Side-chain swaps in an antibody Fv against a prophage regulatory protein

The target is a prophage regulatory protein from Alphaproteobacteria, possibly a single domain of it: MQILMKTPDVCAATGMKRPTLYEHMAKGLFPRPIKLGPKLATWPQAEVARMNAARIAGKDEEEIKALVVALTSERKNCV

The starting Fv, with its heavy chain (HC) and light chain (LC) each numbered sequentially: VH: QVQLVQSGGEVKKPGASVKVSCKASGYTSSDLSISWVRQAPGQGLEWMGWINSSEGKIKYAQKVQGRVSMTIDTHTSTANMELRSLRSDDTAVYYCAKTVVFRDRSILDLSISVWGQGTTVTVSS VL: DVVMTQSPLSLPVTLGQPASISCRSSQSLVDSLGNNLLSWFQQRPGQSPRRLIYKASDRSSGVPDRFSGSGSGTDFTLKISRVEAEDVGVYYCMQNTQLPPTFGGGTKVEIK

Here is the predicted structure of the unmutated complex.
Amino acid sequence: MQILMKTPDVCAATGMKRPTLYEHMAKGLFPRPIKLGPKLATWPQAEVARMNAARIAGKDEEEIKALVVALTSERKNCV
Amino acid sequence: QVQLVQSGGEVKKPGASVKVSCKASGYTSSDLSISWVRQAPGQGLEWMGWINSSEGKIKYAQKVQGRVSMTIDTHTSTANMELRSLRSDDTAVYYCAKTVVFRDRSILDLSISVWGQGTTVTVSS
Amino acid sequence: DVVMTQSPLSLPVTLGQPASISCRSSQSLVDSLGNNLLSWFQQRPGQSPRRLIYKASDRSSGVPDRFSGSGSGTDFTLKISRVEAEDVGVYYCMQNTQLPPTFGGGTKVEIK
């Protein structure tokens, strides 16, 4: 079962505070949310896990940006 | 933090083969993506090919297709390039370079980043 | 193959002054996501190339902020805001919109 995580859950899972999360999104270092409403930002749990795994593996900034592009592109391939 | 250390220079005769190795360090993962680029004396840069260990993909430049082989040994984090049937115009410095691959659906963009120190190959009779 | 043309071929500069290098491509370097797939490399005398810029304007890690890239489509510029002695070398642009990746002919930067 794929869980869509809200901002507080993503911050808790990644160890980033909210301003840092938004800064990373602006720099292409974290996927942009799937908006379920005007003020309801969510992220697939699998994407958050992939981002954490890449950072744990020591991927550099460009590799992180490449992962973000890949994850975002994979959304387009869903059903 | 990623460093690429290449094998030492070589002098070869026309018709011989050369193998250049490229050992990656500073990785916590065995996933390697490496381009090979050469530079003839006093000349610019020429891409020779790319190999990726995680997807098993290889691409060769058309100019060297049929004479070049590229491999990666993931256990030693070492990329190898072999160029066969050497000619005098193969004299160059051969570089390996870390390549970050951007994928959007089926689009494959090769972003060349960190370079090794280079390996001088001299082909002379 | 995409042809990359750099100008000038040789660029004598004064320490502390700005420098600008031009790169043109034979076709657009914009990908389907709107990114300009153009990189800049510096090769100091006797050294291997070092990447400065990717995606036209993204600075690589460890590259001083006096280096900046700009441009889009087919016209691109690398700027050095204040040239230092260590900036001597040959600068190359490279496109990666399609295989093979291709490089410009280089711009030699010298202190006059």

All structures and effects on binding described here were computed, and none was measured in an experiment.

The first design was HC T28V + LC Y54R. In terms of predicted binding, it was neither a gain nor a loss relative to the starting Fv. In CDR-H1, HC T28 had hydrogen-bonded to the backbone of target A57, whereas valine, which has no hydroxyl, packed against that residue. In the framework, LC Y54 had packed on target E62 and hydrogen-bonded to target K65, and arginine replaced these contacts with a salt bridge to E62. The new interactions may simply have balanced the old. The starting Fv remained the reference, the best design so far and the base for further swaps.

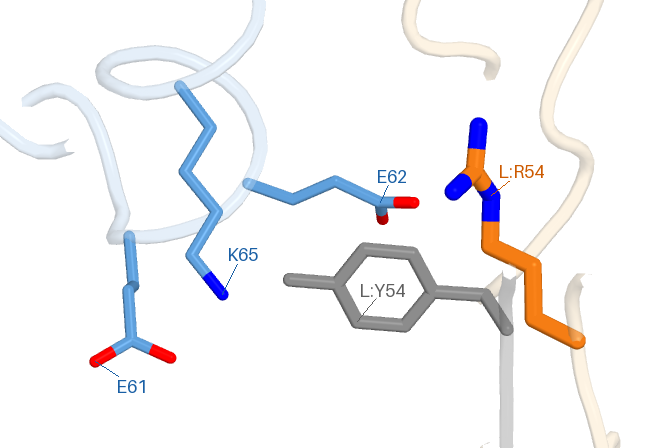
LC Y54R near target E61, E62 and K65, with the old side chain in gray, the new one in orange and target residues in blue. Each close-up shows one of several predicted models, with close polar atoms joined by dashes; only those that persist from model to model count as bonds in the text.

The effect of HC F102W + D104Y on predicted binding was favorable. Both positions lie in CDR-H3. HC F102 had lain along a target helix, against E62, K65, A66 and V69. Tryptophan kept that packing and added a hydrogen bond to E62, which its ring NH can donate and phenylalanine cannot. HC D104 had hydrogen-bonded to target S73, while tyrosine packed on target V69 and S73. Nearby, HC R105 stopped packing on target K76. Larger aromatic rings plausibly suited this partly nonpolar helix face, though the gain could not be assigned to either swap. Both were carried into the new reference.

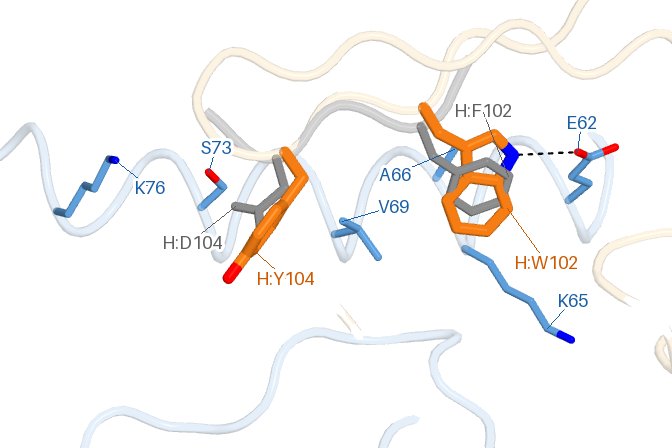
HC F102W + D104Y with target E62, K65, A66, V69, S73 and K76.

In simulations of the complex, the HC R103K + S111R variant bound far less favorably than the reference. Within CDR-H3, HC R103 had only grazed target V69 and A70, while HC S111 had hydrogen-bonded to target E62. The variant could not be placed reliably on the target, so its contacts were unknown. An arginine beside a glutamate looks attractive, but a site that suits a small serine may have no room for one. The reference was kept.

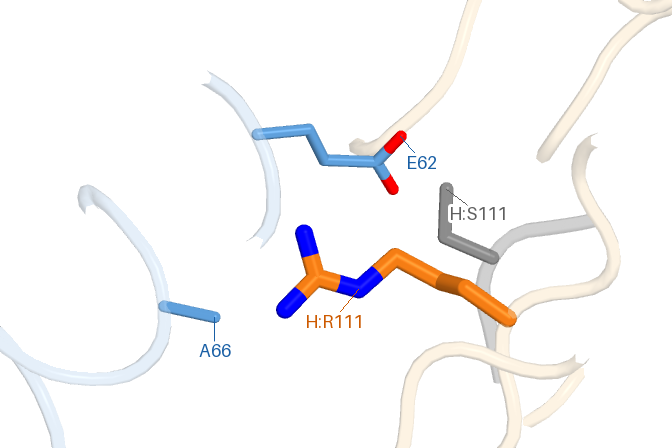
HC S111R beside target E62 and A66.

Introduced into the reference, HC S29G + LC D58T gave a predicted affinity that was severely compromised. HC S29 in CDR-H1 had made only slight contact with target K59, as had LC D58 in CDR-L2 with target K65. No trustworthy binding mode emerged, and such faint contacts did not explain so large a loss. Glycine may have loosened its loop, or threonine may have removed a useful negative charge near K65. Neither swap was retained.

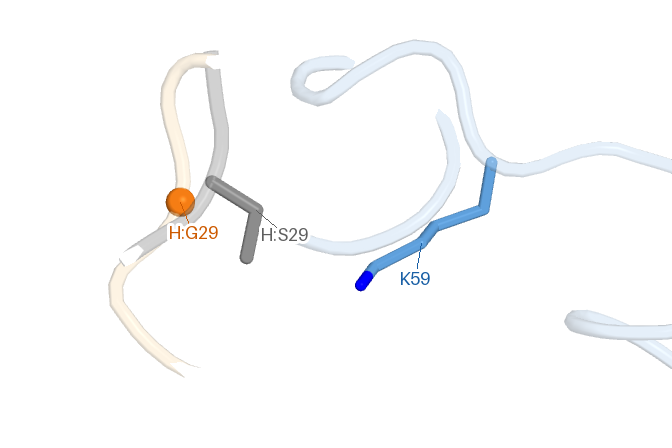
HC S29G near target K59, with the variant laid onto the reference pose.

For modelled binding, HC T28I + W102K was a large step backward. HC T28 by now only brushed target A57, but HC W102 supplied the hydrogen bond to target E62 and the packing along the helix from E62 to V69. The position of the variant on the target was uncertain. Losing the tryptophan was the likelier cause: lysine could in principle pair with E62, but its thin, flexible chain cannot cover A66 and V69 as a broad ring does. The reference stood.

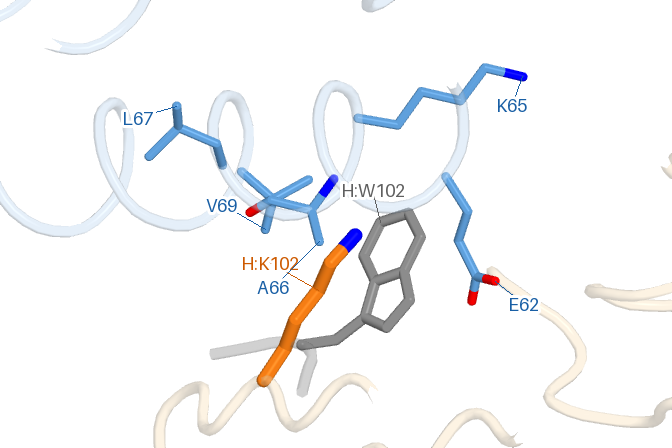
HC W102K laid onto the reference pose, with target E62, K65, A66, L67 and V69.

The computed effect of HC T28S + R103L on binding was detrimental. Serine at HC 28 touched target A57 as lightly as threonine had, and leucine at HC 103 skimmed target V69 and A70 just as arginine had. The contacts therefore did not account for the decline, although leucine did remove a positive charge from CDR-H3. The pair was dropped.

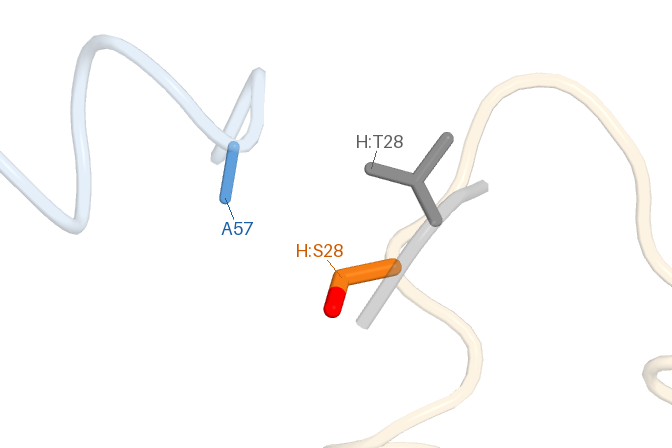
HC T28S next to target A57.

The HC S29F + R103I variant bound far less favorably in simulations than the reference. The original residues had been peripheral, HC S29 near target K59 and HC R103 near target V69 and A70, yet the variant found no dependable pose. Both swaps put hydrophobic groups at the rim of the interface, where polar side chains may be better suited to contact with water. The reference was unchanged.

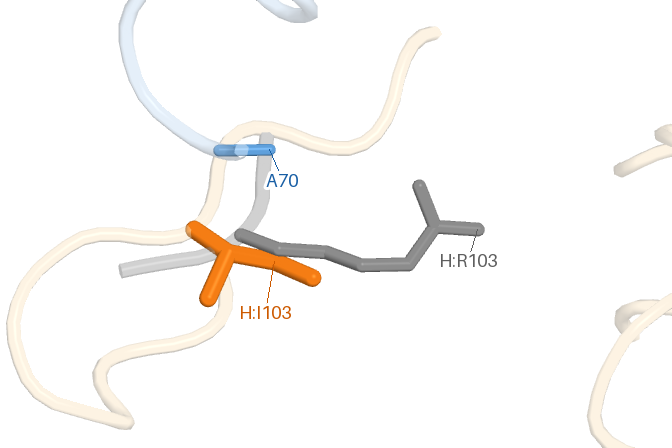
HC R103I near target A70.

With HC S29Y + LC L33A, the predicted affinity was compromised. Tyrosine at HC 29 packed on target A57, in place of the serine's glancing contact with target K59. In CDR-L1, LC L33 had just reached target V69, and the shorter alanine made no lasting contact. The added packing apparently did not make up for losing the serine, the leucine or both, and the design was set aside.

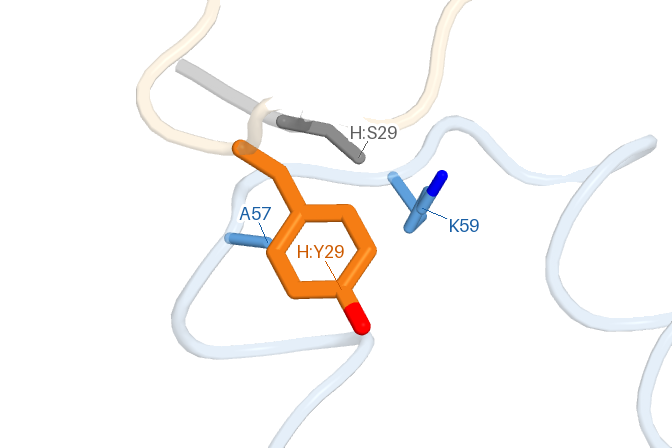
HC S29Y with target A57 and K59.

In terms of predicted binding, HC R103K + D109T was a large improvement over the reference. Lysine at HC 103 lightly touched target V69 and A70, as arginine had, and also S73. HC 109, also in CDR-H3, had no stable target contact as either aspartate or threonine. The clearest change came elsewhere, as LC D58 formed a salt bridge with target K65. The benefit thus seemed indirect, perhaps from a shift in the loop or from removing a negative charge from a binder facing acidic target D60, E62 and E63. This design became the reference, and its tolerance of R103K pointed to S111R as the probable problem in their earlier pairing.

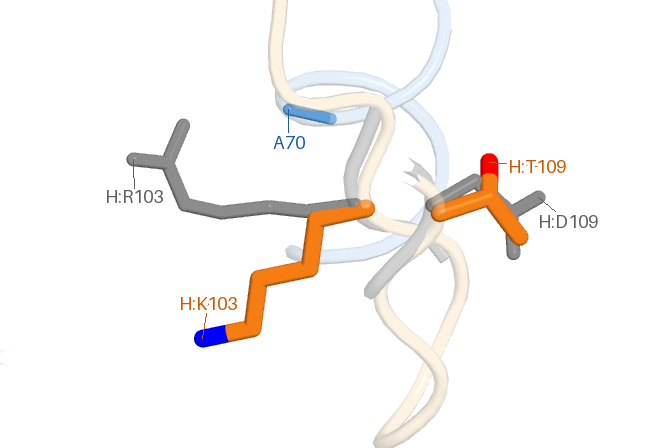
HC R103K + D109T, shown with target A70.

The effect of HC V100K + S111K on modelled binding was strongly detrimental. HC V100 in CDR-H3 had packed on target E62 and E63, and HC S111 had hydrogen-bonded to E62. The lysines offered charges complementary to those glutamates, but the complex could not be modelled with confidence. As with S111R, long side chains probably crowded a site where short ones fitted closely. Neither was kept.

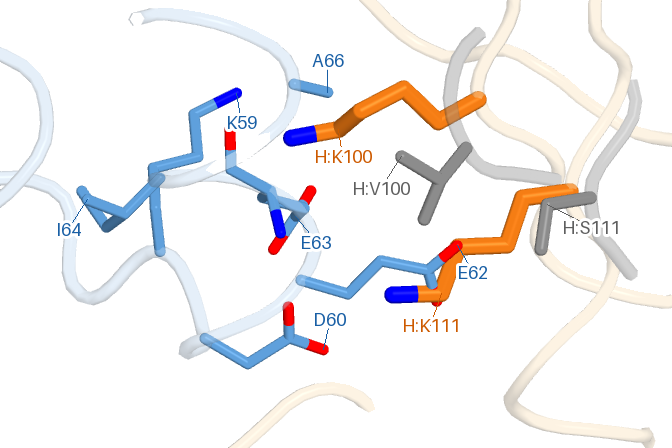
HC V100K + S111K laid onto the reference pose, with target D60, E62, E63 and A66 among the residues drawn.

Simulated with the target, the HC V100Y + S113R variant bound much less favorably than the reference. It replaced the valine packed on target E62 and E63, along with a CDR-H3 serine that had made only marginal contact with E62. No convincing pose was obtained. Both replacements were much larger, again suggesting little spare room around the glutamates. The reference stayed in place.

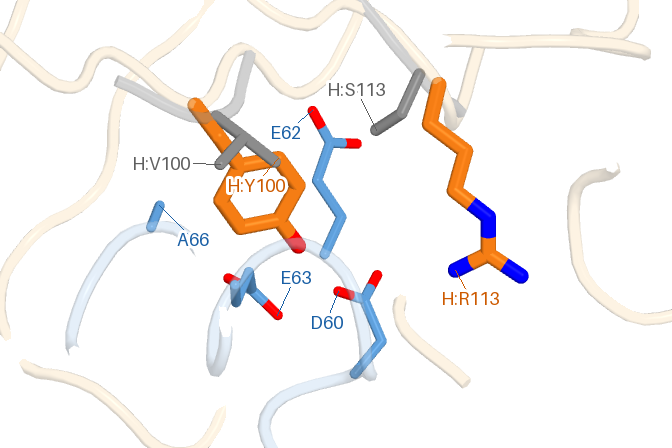
HC V100Y + S113R laid onto the reference pose, near target D60, E62, E63 and A66.

Introducing HC V100N + R105Y sharply reduced the predicted affinity. HC R105 had hydrogen-bonded to target S73 through its backbone, while its positive charge sat close to that of target K76. Tyrosine would have relieved that repulsion, but the variant had no reliable placement in which to check. Asparagine is near valine in size but polar, so it may have packed poorly on the nonpolar stems of target E62 and E63. Both swaps were discarded.

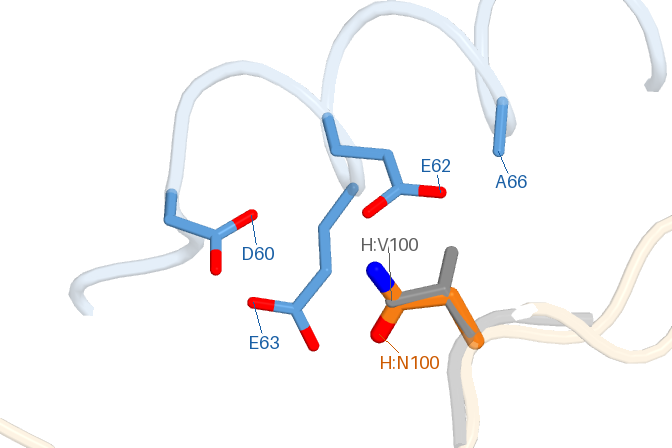
HC V100N laid onto the reference pose, with target D60, E62, E63 and A66.

In predicted binding, LC L33F + Y54N was a major step backward. LC L33 had been at the fringe of target V69, and LC Y54 had packed on target E62. The binding mode became uncertain. Asparagine may have been too short to reach E62 as tyrosine and the earlier arginine had, though the bulkier phenylalanine could also have interfered. The reference was retained.

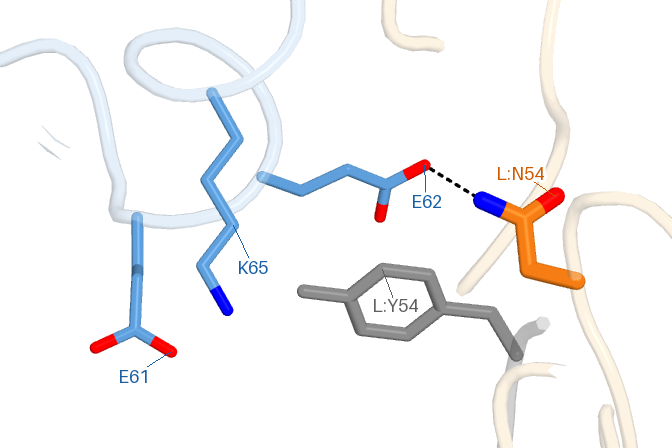
LC Y54N near target E61, E62 and K65.

The predicted effect of HC Y27N + S113P on binding was unfavorable. In the reference, HC Y27 of CDR-H1 both packed on and hydrogen-bonded to target K59 and E63, whereas asparagine held no steady contact. Proline at HC 113 grazed target E62 as serine had, and the salt bridge between LC D58 and target K65 disappeared. Losing the tyrosine's reach was a plausible cause, but proline may also have altered CDR-H3. The pair was not carried forward.

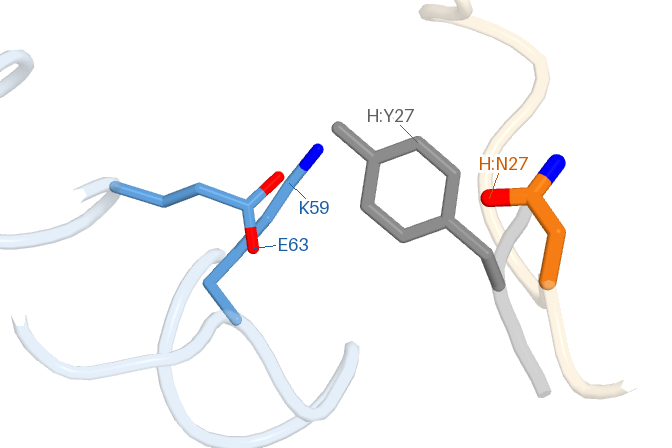
HC Y27N with target K59 and E63.

In simulations, the HC V100I + LC Y54E variant bound far less favorably than the reference. Both original residues had packed on target E62, with HC V100 also on E63, and the variant did not settle into a credible pose. Glutamate at LC 54 would have put like charges together. Isoleucine is only slightly larger than valine, so repulsion was the simpler explanation, although a tight fit at HC 100 could have contributed. The reference held.

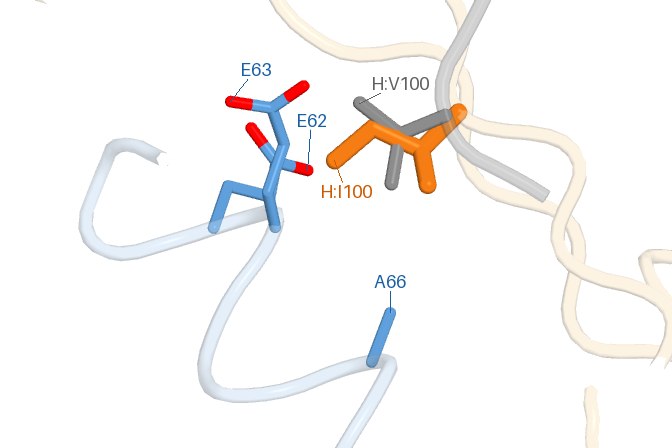
HC V100I beside target E62, E63 and A66.

Introduced into the reference, HC K103R + Y104D gave a predicted affinity that was essentially conserved. Both swaps restored starting residues. Arginine kept the lysine's light contacts with target V69, A70 and S73, and aspartate traded the tyrosine's packing on V69 and S73 for a hydrogen bond to S73. Unless the two effects cancelled, this suggested that HC F102W and D109T, both still present, accounted for most of the earlier gains. The reference was not replaced.

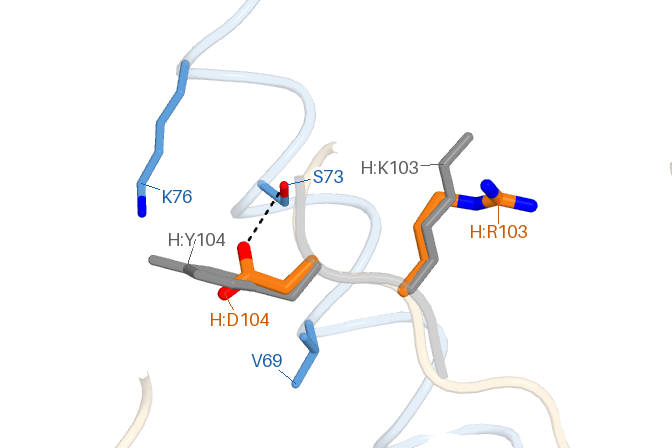
HC K103R + Y104D with target V69, S73 and K76.

The best design overall was HC F102W + R103K + D104Y + D109T. It had a confidently modelled interface and was predicted to bind far better than the starting Fv.

Its sequence: VH: QVQLVQSGGEVKKPGASVKVSCKASGYTSSDLSISWVRQAPGQGLEWMGWINSSEGKIKYAQKVQGRVSMTIDTHTSTANMELRSLRSDDTAVYYCAKTVVWKYRSILTLSISVWGQGTTVTVSS VL: DVVMTQSPLSLPVTLGQPASISCRSSQSLVDSLGNNLLSWFQQRPGQSPRRLIYKASDRSSGVPDRFSGSGSGTDFTLKISRVEAEDVGVYYCMQNTQLPPTFGGGTKVEIK

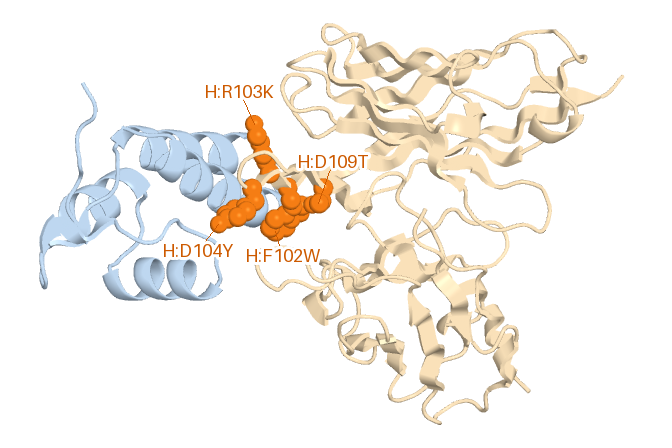
The whole final complex, with the target in pale blue, the binder in pale orange and side chains that differ from the start as orange spheres.

For this target, the predictions favor a binder centered on E62 and the helix around it. That glutamate was met by tryptophan at HC 102, which also covered target K65, A66 and V69, and by compact HC V100, small polar HC S111, LC Y54 and a salt bridge from LC R51. Complementary charges lined the site, with HC K98 paired to target D60 and E63, HC D31 to target K59, and LC D58 to target K65. HC Y27 spanned target K59 and E63, and the backbone of HC R105 held target S73. The models accepted lysine or arginine at HC 103 and tyrosine or aspartate at HC 104, and appeared to prefer neutral threonine to aspartate at HC 109.

Because swaps came in pairs, the cautions are inferences. The predictions argue against long or bulky residues at HC 100 and 111, even positively charged ones, and give no support for replacing HC V100 or S29 at all. They also disfavor losing the aromatic rings at HC 27 and 102, placing hydrophobic residues at HC 103, and putting a short or acidic side chain at LC 54.